Nanobody edits against an actinomycete TetR-type protein

Target, an HTH tetR-type domain-containing protein from Actinomycetes (possibly one domain of it): MSLNSAGVARRRRGPALEEALLDAAWTELTERGYDELTIDGVAVRAGTSRAVLYRRWPNKQELVLAAVAHEVAKDVVVAPDTGSLRGDAIALLRQANKVRVGLVVPLLTRLGGFYQQTGSSLADLETLVRGRRDAALNQAIQRAIDRGEIEPDQVTERIARLPVDLFRYEVLMTLRPLPDEAIEEIVDTVWLPLLERRNGS

Starting binder, a 114-residue nanobody (VHH): QVQLVESGGGLVQAGGSLRLSCAASGSTDSIVVMGWYRQAPGKQRELVAAIFSSGNINYADSVKGRFTLSRDNAKNTVYLQMNSLKPEDTAVYYCNVLSLGQYWGQGTQVTVSS

Backbone model:
């Protein structure tokens, strides 16, 4: 393989092109729903040919799965470090609030035909999101342990996940962001007392 | 972030069997679906079988009843048992994992002779 006159290897455009195609597919999914989404429609939105899409994703199911994963990956989960478990948990749920409705609502409302055809469910796709959010909350919990704020034996896996699980449930049922007061209630009234009360009993 | 190791392809006579395996390693805690695609010369890549994190399995119509997909969760490994093989099953078989991105194996050749 020859280099150009400057000795620089030829650039690859695959990742940037794939991102644009997947963004177009996500937009088609949210606007039209799974049943009306077509590879031709995605190609038109992306300003490309059907052949470019088929080379990467031979069918609609594969394209939609890739678009969902791509959209989920945009949710950059930054573990907050506010100096307290309370502050970290509240900041994490506020961070989730900014992106969760724009992601969760289409997954629930626009993919019915996909779930029917593949035998999958929202729970399958939620797997994409849970790991990173759980890891961020676990980091906050570990810092709280290191500070002496809570004891390690106060924390079960179910208790550790509870703030994110309650948040997720409310978003799924209301299809709206949680108000700050609800976030504070989850943390202050429900979660933190469980970490203290277990040892006080 | 996910690495895939495939094995099990080869040459077999029509009516025979092969078993493919694909082991995923690396960042595996967000895997939504694992499975197999295949591509015959001059044709587009097509789904063969995929298993979702819930355990639900989706098979292509052309392989239902002949192929069985199974998963070992502890090893993040899927197995494709291919029975009653036909010359039409001749293709390169690719492992596919969907997590926060799509990951593909290098492909393994399956050749079914008459």
């Amino acid at each position: 393989m020859s280099l150009n006159s400057a000795g620089v290897a030829r650039r690859r455009r695959g990742p940037a092109l794939e991102e644009a195609l997947l963004d177009a597919a996500w937009t088609e999914l949210t606007e039209r729903g799974y049943d009306e989404l077509t590879i031709d429609g995605v190609a038109v939105r992306a300003g490309t040919s059907r052949a470019v899409l088929y080379r990467r994703w031979p069918n609609k199911q594969e394209l939609v799965l890739a678009a969902v994963a791509h959209e989920v990956a945009k949710d950059v989960v930054v573990a907050p470090d506010t100096g307290s478990l309370r502050g970290d948990a509240i900041a994490l749920l506020r961070q989730a609030n900014k992106v969760r409705v724009g992601l969760v609502v289409p997954l629930l409302t626009r993919l019915g035909g996909f779930y029917q055809q593949t035998g999958s469910s929202l729970a399958d796709l939620e797997t994409l999101v849970r790991g990173r959010r759980d890891a961020a909350l676990n980091q906050a919990i570990q810092r709280a342990i290191d500070r002496g704020e809570i004891e390690p034996d106060q924390v079960t896996e179910r208790i550790a996940r509870l703030p994110v699980d309650l948040f997720r449930y409310e978003v799924l049922m209301t299809l709206r962001p949680l108000p700050d007061e609800a976030i504070e209630e989850i943390v202050d009234t429900v979660w933190l007392p469980l970490l203290e009360r277990r040892n006080g009993s | 972030q996910v690495q895939l190791v495939e094995s099990g392809g080869g040459l077999v006579q029509a009516g025979g069997s092969l078993r493919l395996s694909c082991a995923a390693s690396g960042s595996t805690d967000s895997i939504v679906v694992m499975g197999w695609y295949r591509q015959a010369p001059g044709k587009q890549r097509e789904l063969v079988a995929a298993i979702f994190s819930s355990g639900n399995i989706n098979y292509a119509d052309s392989v239902k009843g002949r192929f069985t997909l199974s998963r070992d969760n502890a090893k993040n490994t899927v197995y494709l048992q291919m029975n009653s093989l036909k010359p039409e099953d001749t293709a390169v078989y690719y492992c596919n994992v969907l997590s926060l991105g799509q990951y593909w194996g290098q492909g393994t050749q399956v050749t079914v002779s008459s």

The site is mostly helical and has two sides. One includes the target's Q61, E62, L65, A66, A69, V72 and A73. The other runs from its F114 and T118, through a loop at G119 and S120, to D124, L125, T127, L128 and R132. Residues are numbered sequentially along each chain, not by an antibody scheme.

In the starting design, the binder's CDR1 places V32 against the target's D124, T127 and L128. In CDR2, F52 and N56 lie along the target's T118 to S120 stretch, while S53 and S54 hydrogen bond to its D124. In CDR3, L98 rests on the target's L65 and A69, and L100 on its V72, L128 and R132. Framework residue Y37 meets the target's E62.

All structures and effects on binding here are computed predictions, not measurements. Each variant is an edit to the binder, compared with the parent sequence, meaning the best design up to that point.

1. S53V seems to help binding in the prediction. In the parent sequence, this CDR2 serine hydrogen bonds to the target's D124 through both its backbone and its side chain. Valine has no hydroxyl and instead lies against D124. The serine's side-chain bond therefore looks dispensable, perhaps because the binder's neighbouring S54 also supplies the aspartate with polar partners, and a small branched side chain may fill the space better. S53V is carried forward.

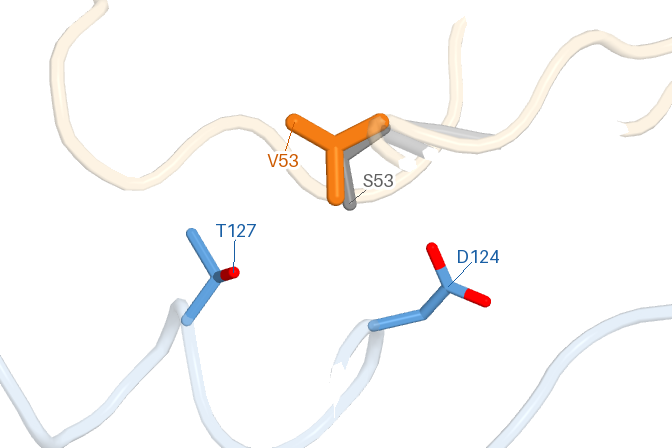
S53V beside the target's D124 and T127, with the old side chain in gray, the new one in orange and target residues in blue. These views use one predicted model apiece and draw its polar contacts as dashes; the text counts only contacts that most of the models share.

2. For this binder, V32N is predicted to hinder binding severely. The CDR1 valine sits against the target's D124 and L128, and with asparagine there the binder has no reliable modelled placement. The two side chains are fairly close in size, so polarity is the likelier problem: an amide pressed against a leucine gives up water without gaining a hydrogen bond in return. V32 stays.

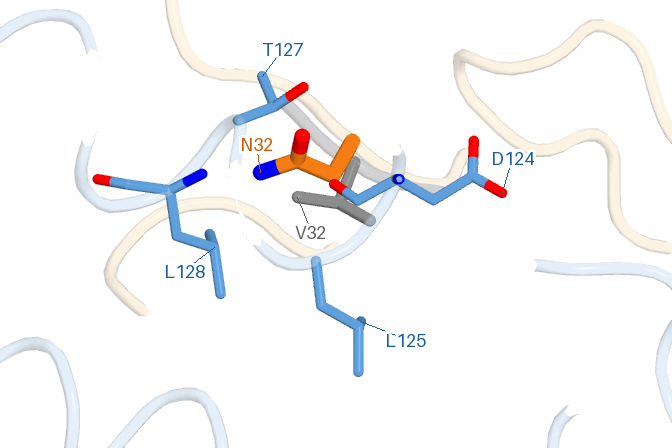
V32N laid onto the parent's pose, near the target's D124, L125, T127 and L128.

3. With N58Q present, the binder's hold on the target is expected to tighten. The CDR2 asparagine only grazes the target's Q61. Glutamine hydrogen bonds to Q61 and also makes contact with the target's T118. It carries the same amide on a chain one carbon longer, which suggests that the chemistry already suits this spot and only needs more reach. N58Q joins S53V in the parent sequence.

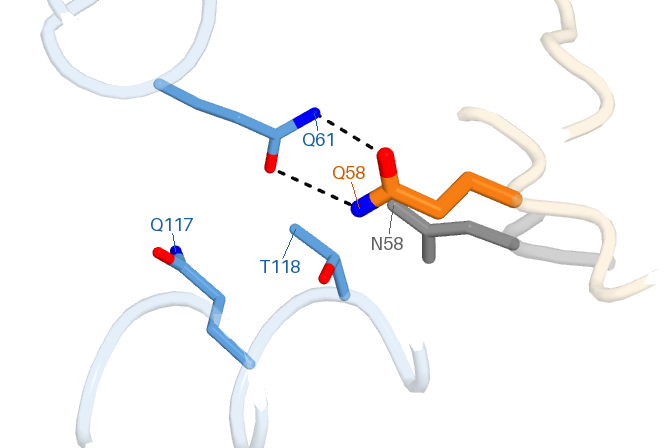
N58Q with the target's Q61, Q117 and T118.

4. Predicted binding for S99W is far worse than that of the parent sequence. This CDR3 serine makes only glancing contact with the target's A69 and L128, but it lies between L98 and L100, the binder's two main hydrophobic contacts in that loop. The tryptophan variant yields no trustworthy pose, so there are no new contacts to inspect. One inference is that replacing the serine disturbs how the loop presents those leucines, in this case by adding a bulky ring. S99 is kept.

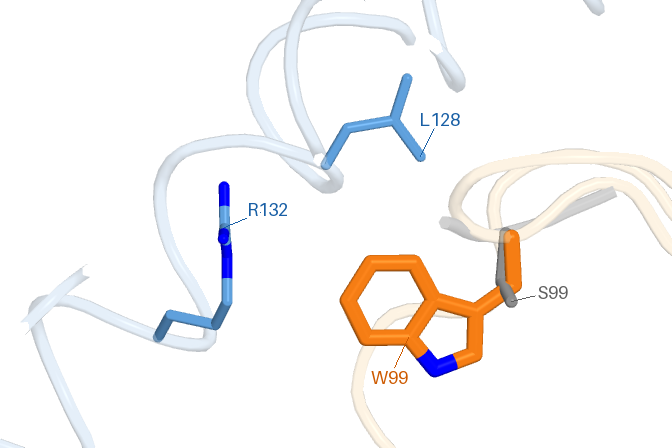
S99W superimposed on the parent's pose, with the target's L128 and R132.

5. The modelled interaction of the S99G variant loses a great deal of strength against the parent sequence. Removing the side chain should cost little direct contact, since the serine hardly reaches the target's A69 and L128, yet the complex can no longer be placed with confidence. Crowding cannot account for a glycine. A role for serine in shaping CDR3 would fit both edits, as glycine makes a backbone more flexible and has no hydroxyl. The edit is dropped.

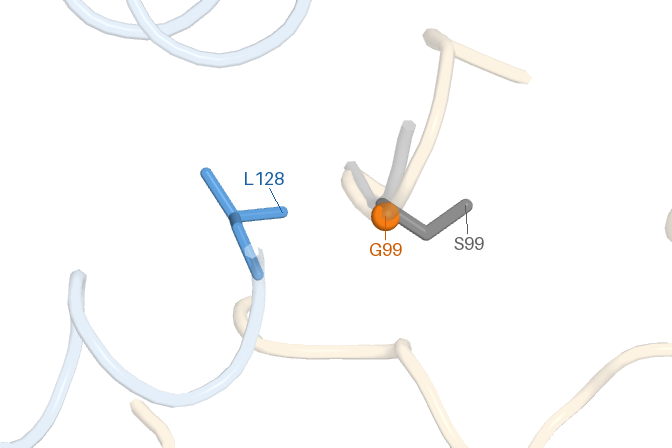
S99G laid onto the parent's pose, next to the target's L128.

6. S30L seems to hurt predicted binding badly. The CDR1 serine is at the rim of the interface, brushing the target's T127 and L128. Leucine brushes the same two residues and G131, without settling against any of them. These contacts do not explain so large a loss. Possibly a hydrophobic side chain left mostly in solvent favors a different shape for the loop. The parent sequence keeps S30.

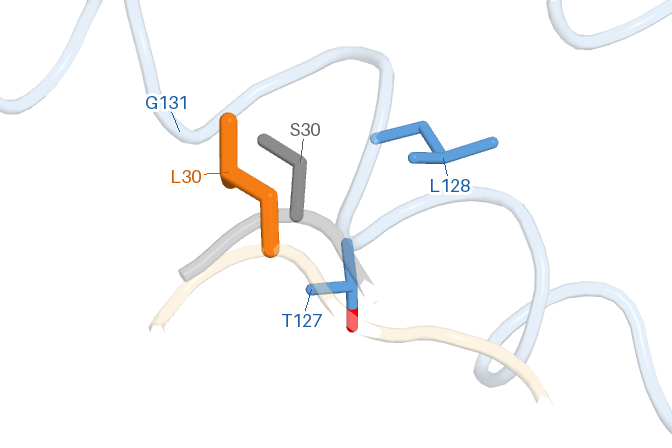
S30L near the target's T127, L128 and G131.

7. For this binder, L100E is computed to be a major hindrance to binding. The CDR3 leucine nestles among the target's V72, A73, L128 and R132, touching both sides of the site. With glutamate, no dependable pose emerges. A salt bridge to R132 might look attractive, but the rest of this patch is nonpolar, and the cost of burying a carboxylate there probably outweighs any pairing with the arginine. L100 stays.

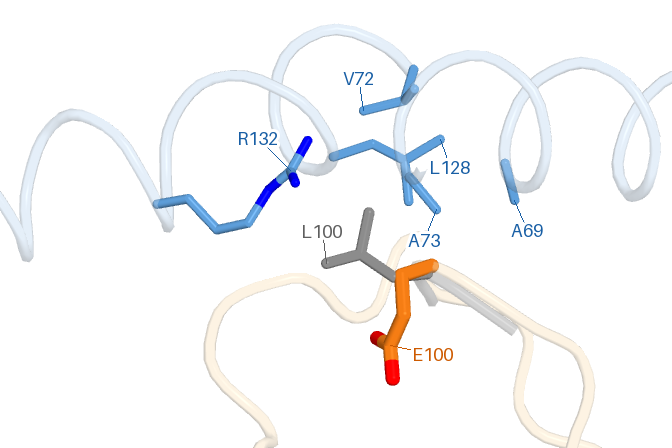
L100E overlaid on the parent's pose, among the target's A69, V72, A73, L128 and R132.

8. With F52Y in place, the binder's predicted grip tightens. The CDR2 phenylalanine lies against the target's F114, T118, S120 and D124. Tyrosine keeps the last three contacts and loses the one with F114, while the binder's framework Q44 gains a contact with the target's P58. The added hydroxyl shows no hydrogen bond to the target, so the contacts explain the gain only partly. Tyrosine may suit these rather polar surroundings while preserving the flat ring. F52Y is carried forward with S53V+N58Q.

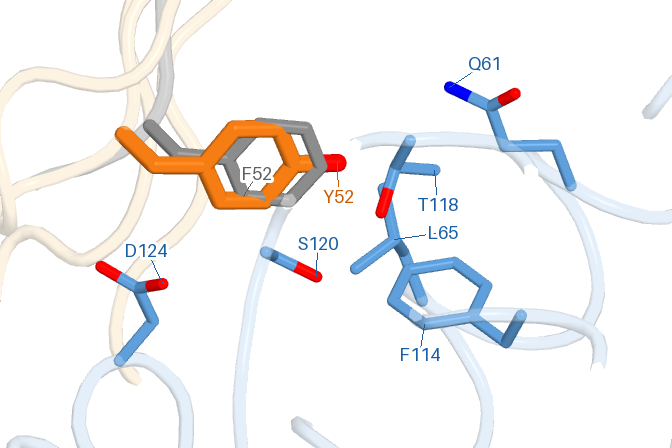
F52Y with the target's Q61, L65, F114, T118, S120 and D124.

9. Y52L is expected to bind far less well than the parent sequence. Where tyrosine covers the target's T118, S120 and D124, leucine touches L65 and T118, and the whole binder shifts. New hydrogen bonds form from the binder's S30 to the backbone of the target's T127, from its Y37 to the target's E62, and from its Q44 to the target's R55. Meanwhile the binder's V32, Y37 and Q44 lose their packing against the target's D124, E62 and P58, respectively. The aromatic ring appears to set how the binder sits, and extra hydrogen bonds in another pose do not compensate. Y52 is retained.

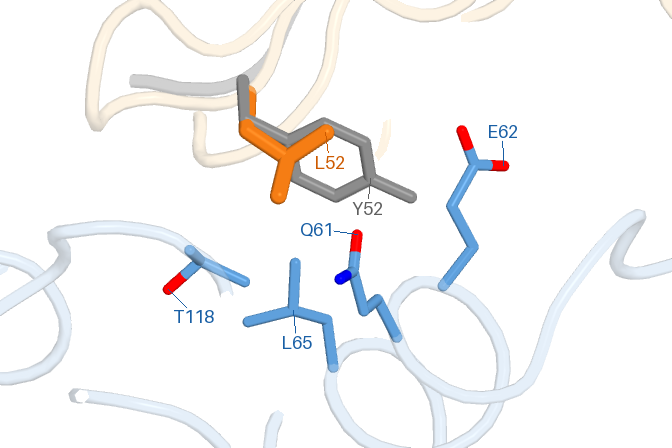
Y52L with the old binder laid onto the new pose, beside the target's Q61, E62, L65 and T118.

10. The interaction made by the V32H variant is predicted to weaken sharply. In the current parent sequence, valine fits against the target's D124, L125 and L128. Histidine, like asparagine before it, leaves the binder without a credible pose. Both replacements are polar, and histidine is also larger, so this spot beside two target leucines seems to call for a compact nonpolar side chain, despite the nearby aspartate. V32 stays.

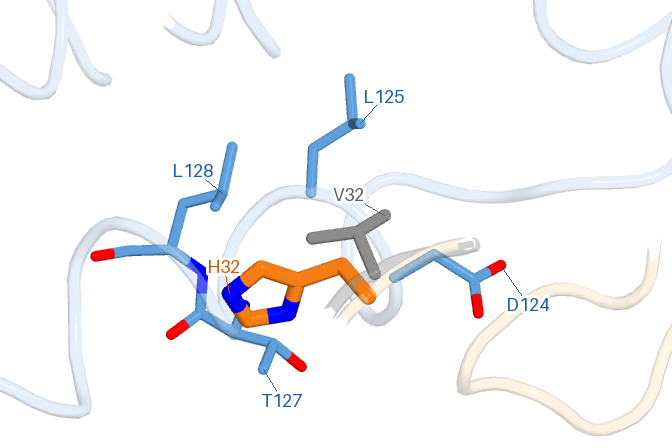
V32H laid onto the parent's pose, with the target's D124, L125, T127 and L128.

11. Y52A seems, in the prediction, to do heavy damage to binding. Alanine removes the ring that spans the target's T118, S120 and D124, and no convincing arrangement of the complex results. Across this position, both aromatic residues support the pose, leucine shifts it and alanine loses it. The likely requirement is a broad, flat side chain, since hydrophobicity alone is not enough. The parent sequence keeps Y52.

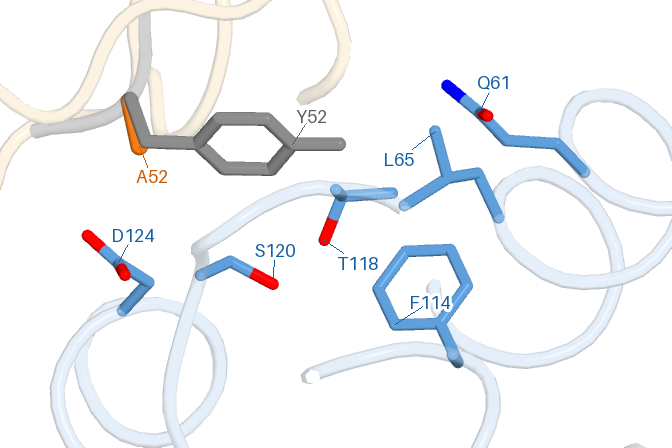
Y52A superimposed on the parent's pose, near the target's Q61, L65, F114, T118, S120 and D124.

12. For this binder, S30N is predicted to be roughly binding-neutral. Serine skims the target's T127 and L128, and asparagine extends that light contact to G131 and R132 without forming anything firm. Asparagine is close to leucine in size, so the contrast with S30L suggests that polarity matters more than size at this rim position. With no clear gain, the edit is not adopted.

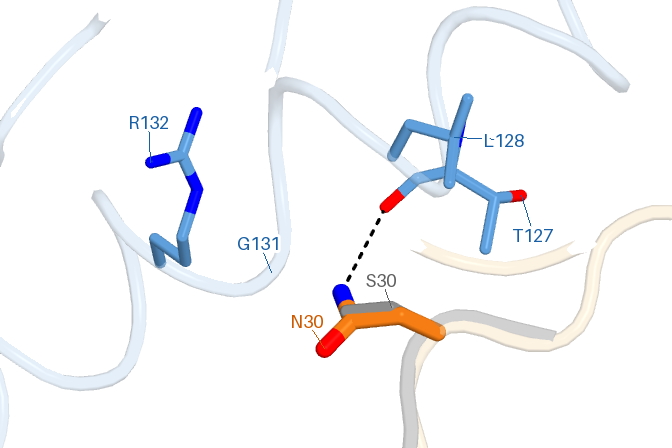
S30N beside the target's T127, L128, G131 and R132.

13. With D29N present, the binder's hold is expected to stay about the same. The CDR1 aspartate only just reaches the target's T127, and asparagine has no persistent contact with the target. The edit removes a negative charge while keeping nearly the same shape, so that charge apparently contributes little. D29 remains.

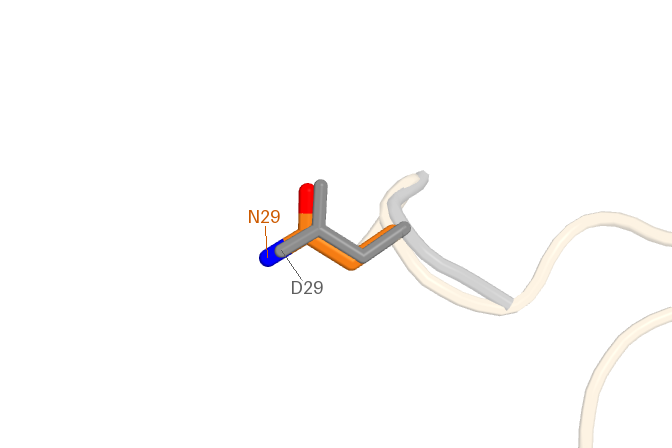
D29N, with no target residue close enough to be drawn.

14. Predicted binding for G101R is about equal to that of the parent sequence. Glycine and arginine at this CDR3 position each make only marginal contact with the target's A69. That such a large, charged addition changes so little suggests that the side chain points toward solvent, in contrast to its neighbour L100. The parent sequence keeps G101.

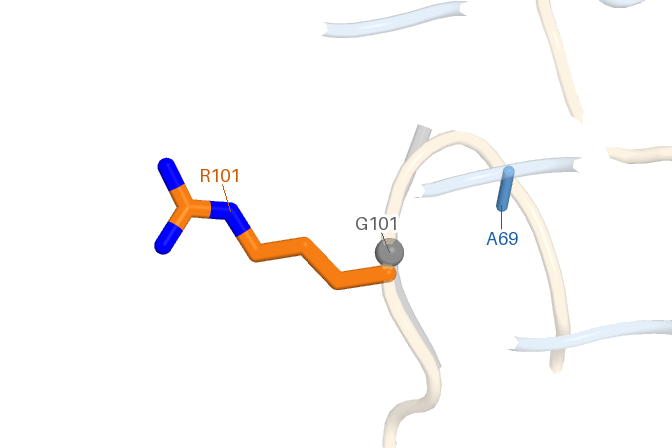
G101R near the target's A69.

15. The S99L variant loses much of the parent sequence's modelled binding strength. Leucine grazes the target's A69 and L128 just as serine does, and the binder's L100 even gains a contact with L128, so the contacts do not account for the drop. Tryptophan, glycine and leucine all fare much worse here despite their different sizes. This supports the inference that serine's small polar side chain helps maintain the shape of CDR3. S99 stays.

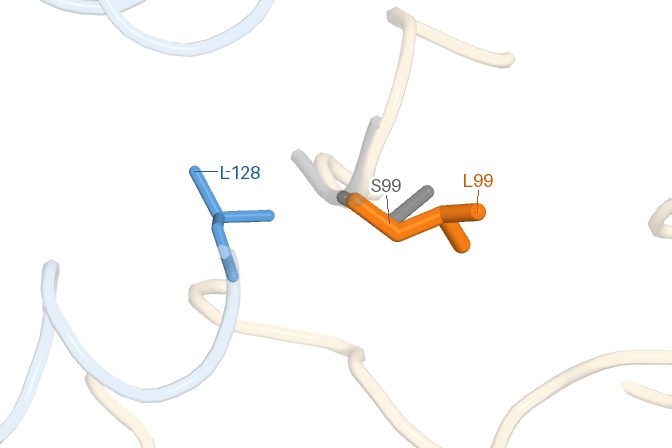
S99L next to the target's L128.

16. Q102I seems to hurt binding in the prediction. Glutamine and isoleucine at this CDR3 position both rest on the target's A66. Elsewhere, the binder's V32 gains contact with the target's T127, but its L100 loses contact with the target's V72. Isoleucine branches close to the backbone and may nudge the loop enough to unseat L100, while its greater hydrophobicity brings no new partner. Q102 is kept.

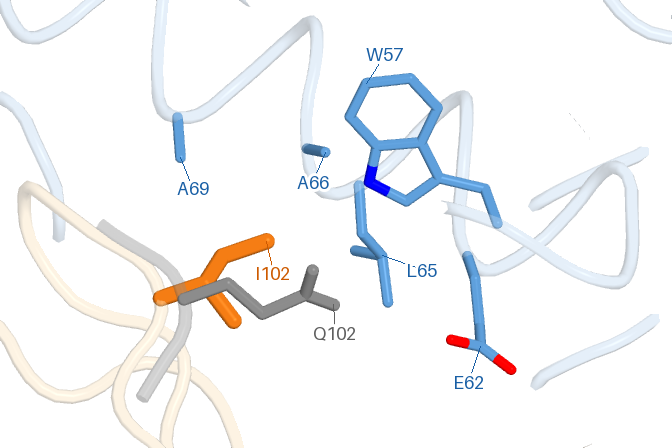
Q102I with the target's W57, E62, L65, A66 and A69.

The best design overall is F52Y+S53V+N58Q, with all three edits in CDR2. It is predicted to bind far better than the starting design, and its interface is modelled with confidence.

Final sequence: QVQLVESGGGLVQAGGSLRLSCAASGSTDSIVVMGWYRQAPGKQRELVAAIYVSGNIQYADSVKGRFTLSRDNAKNTVYLQMNSLKPEDTAVYYCNVLSLGQYWGQGTQVTVSS

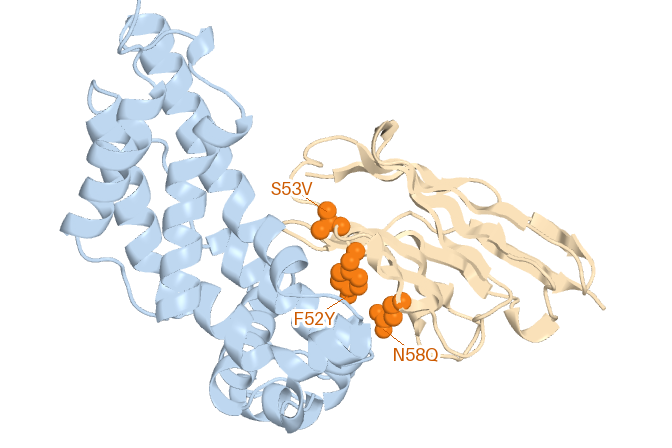
The whole final complex, with the target in pale blue, the binder in pale orange and the side chains that differ from the start as orange spheres.

The predictions favor a binder that covers the target's T118 to D124 stretch with CDR2. That means an aromatic ring at binder position 52, preferably tyrosine, valine over serine at 53, and glutamine at 58 to reach the target's Q61. In the final model, the backbone of V53 and both the backbone and side chain of S54 hydrogen bond to the target's D124, and the binder's N56 bonds to the backbone of the target's T118 and G119. The framework adds Y37 against the target's E62, Q44 against its P58, and R45, which forms a salt bridge with that same E62. S54, N56 and these framework residues are not varied here, so their importance is inferred from contacts alone.

On the target's nonpolar surfaces, the predictions favor aliphatic side chains: a compact V32 against L125 and L128, and L100 against V72 and R132, alongside the untested L98 on L65 and A69. They also favor keeping the binder's S99 and Q102 and a polar residue at 30, while the edits tried at 29 and 101 make little difference. The changes to avoid are polar residues at 32, a negative charge at 100, loss of the ring at 52, and hydrophobic replacements at 30, 99 or 102, where even a lightly touching residue can matter a good deal to predicted binding.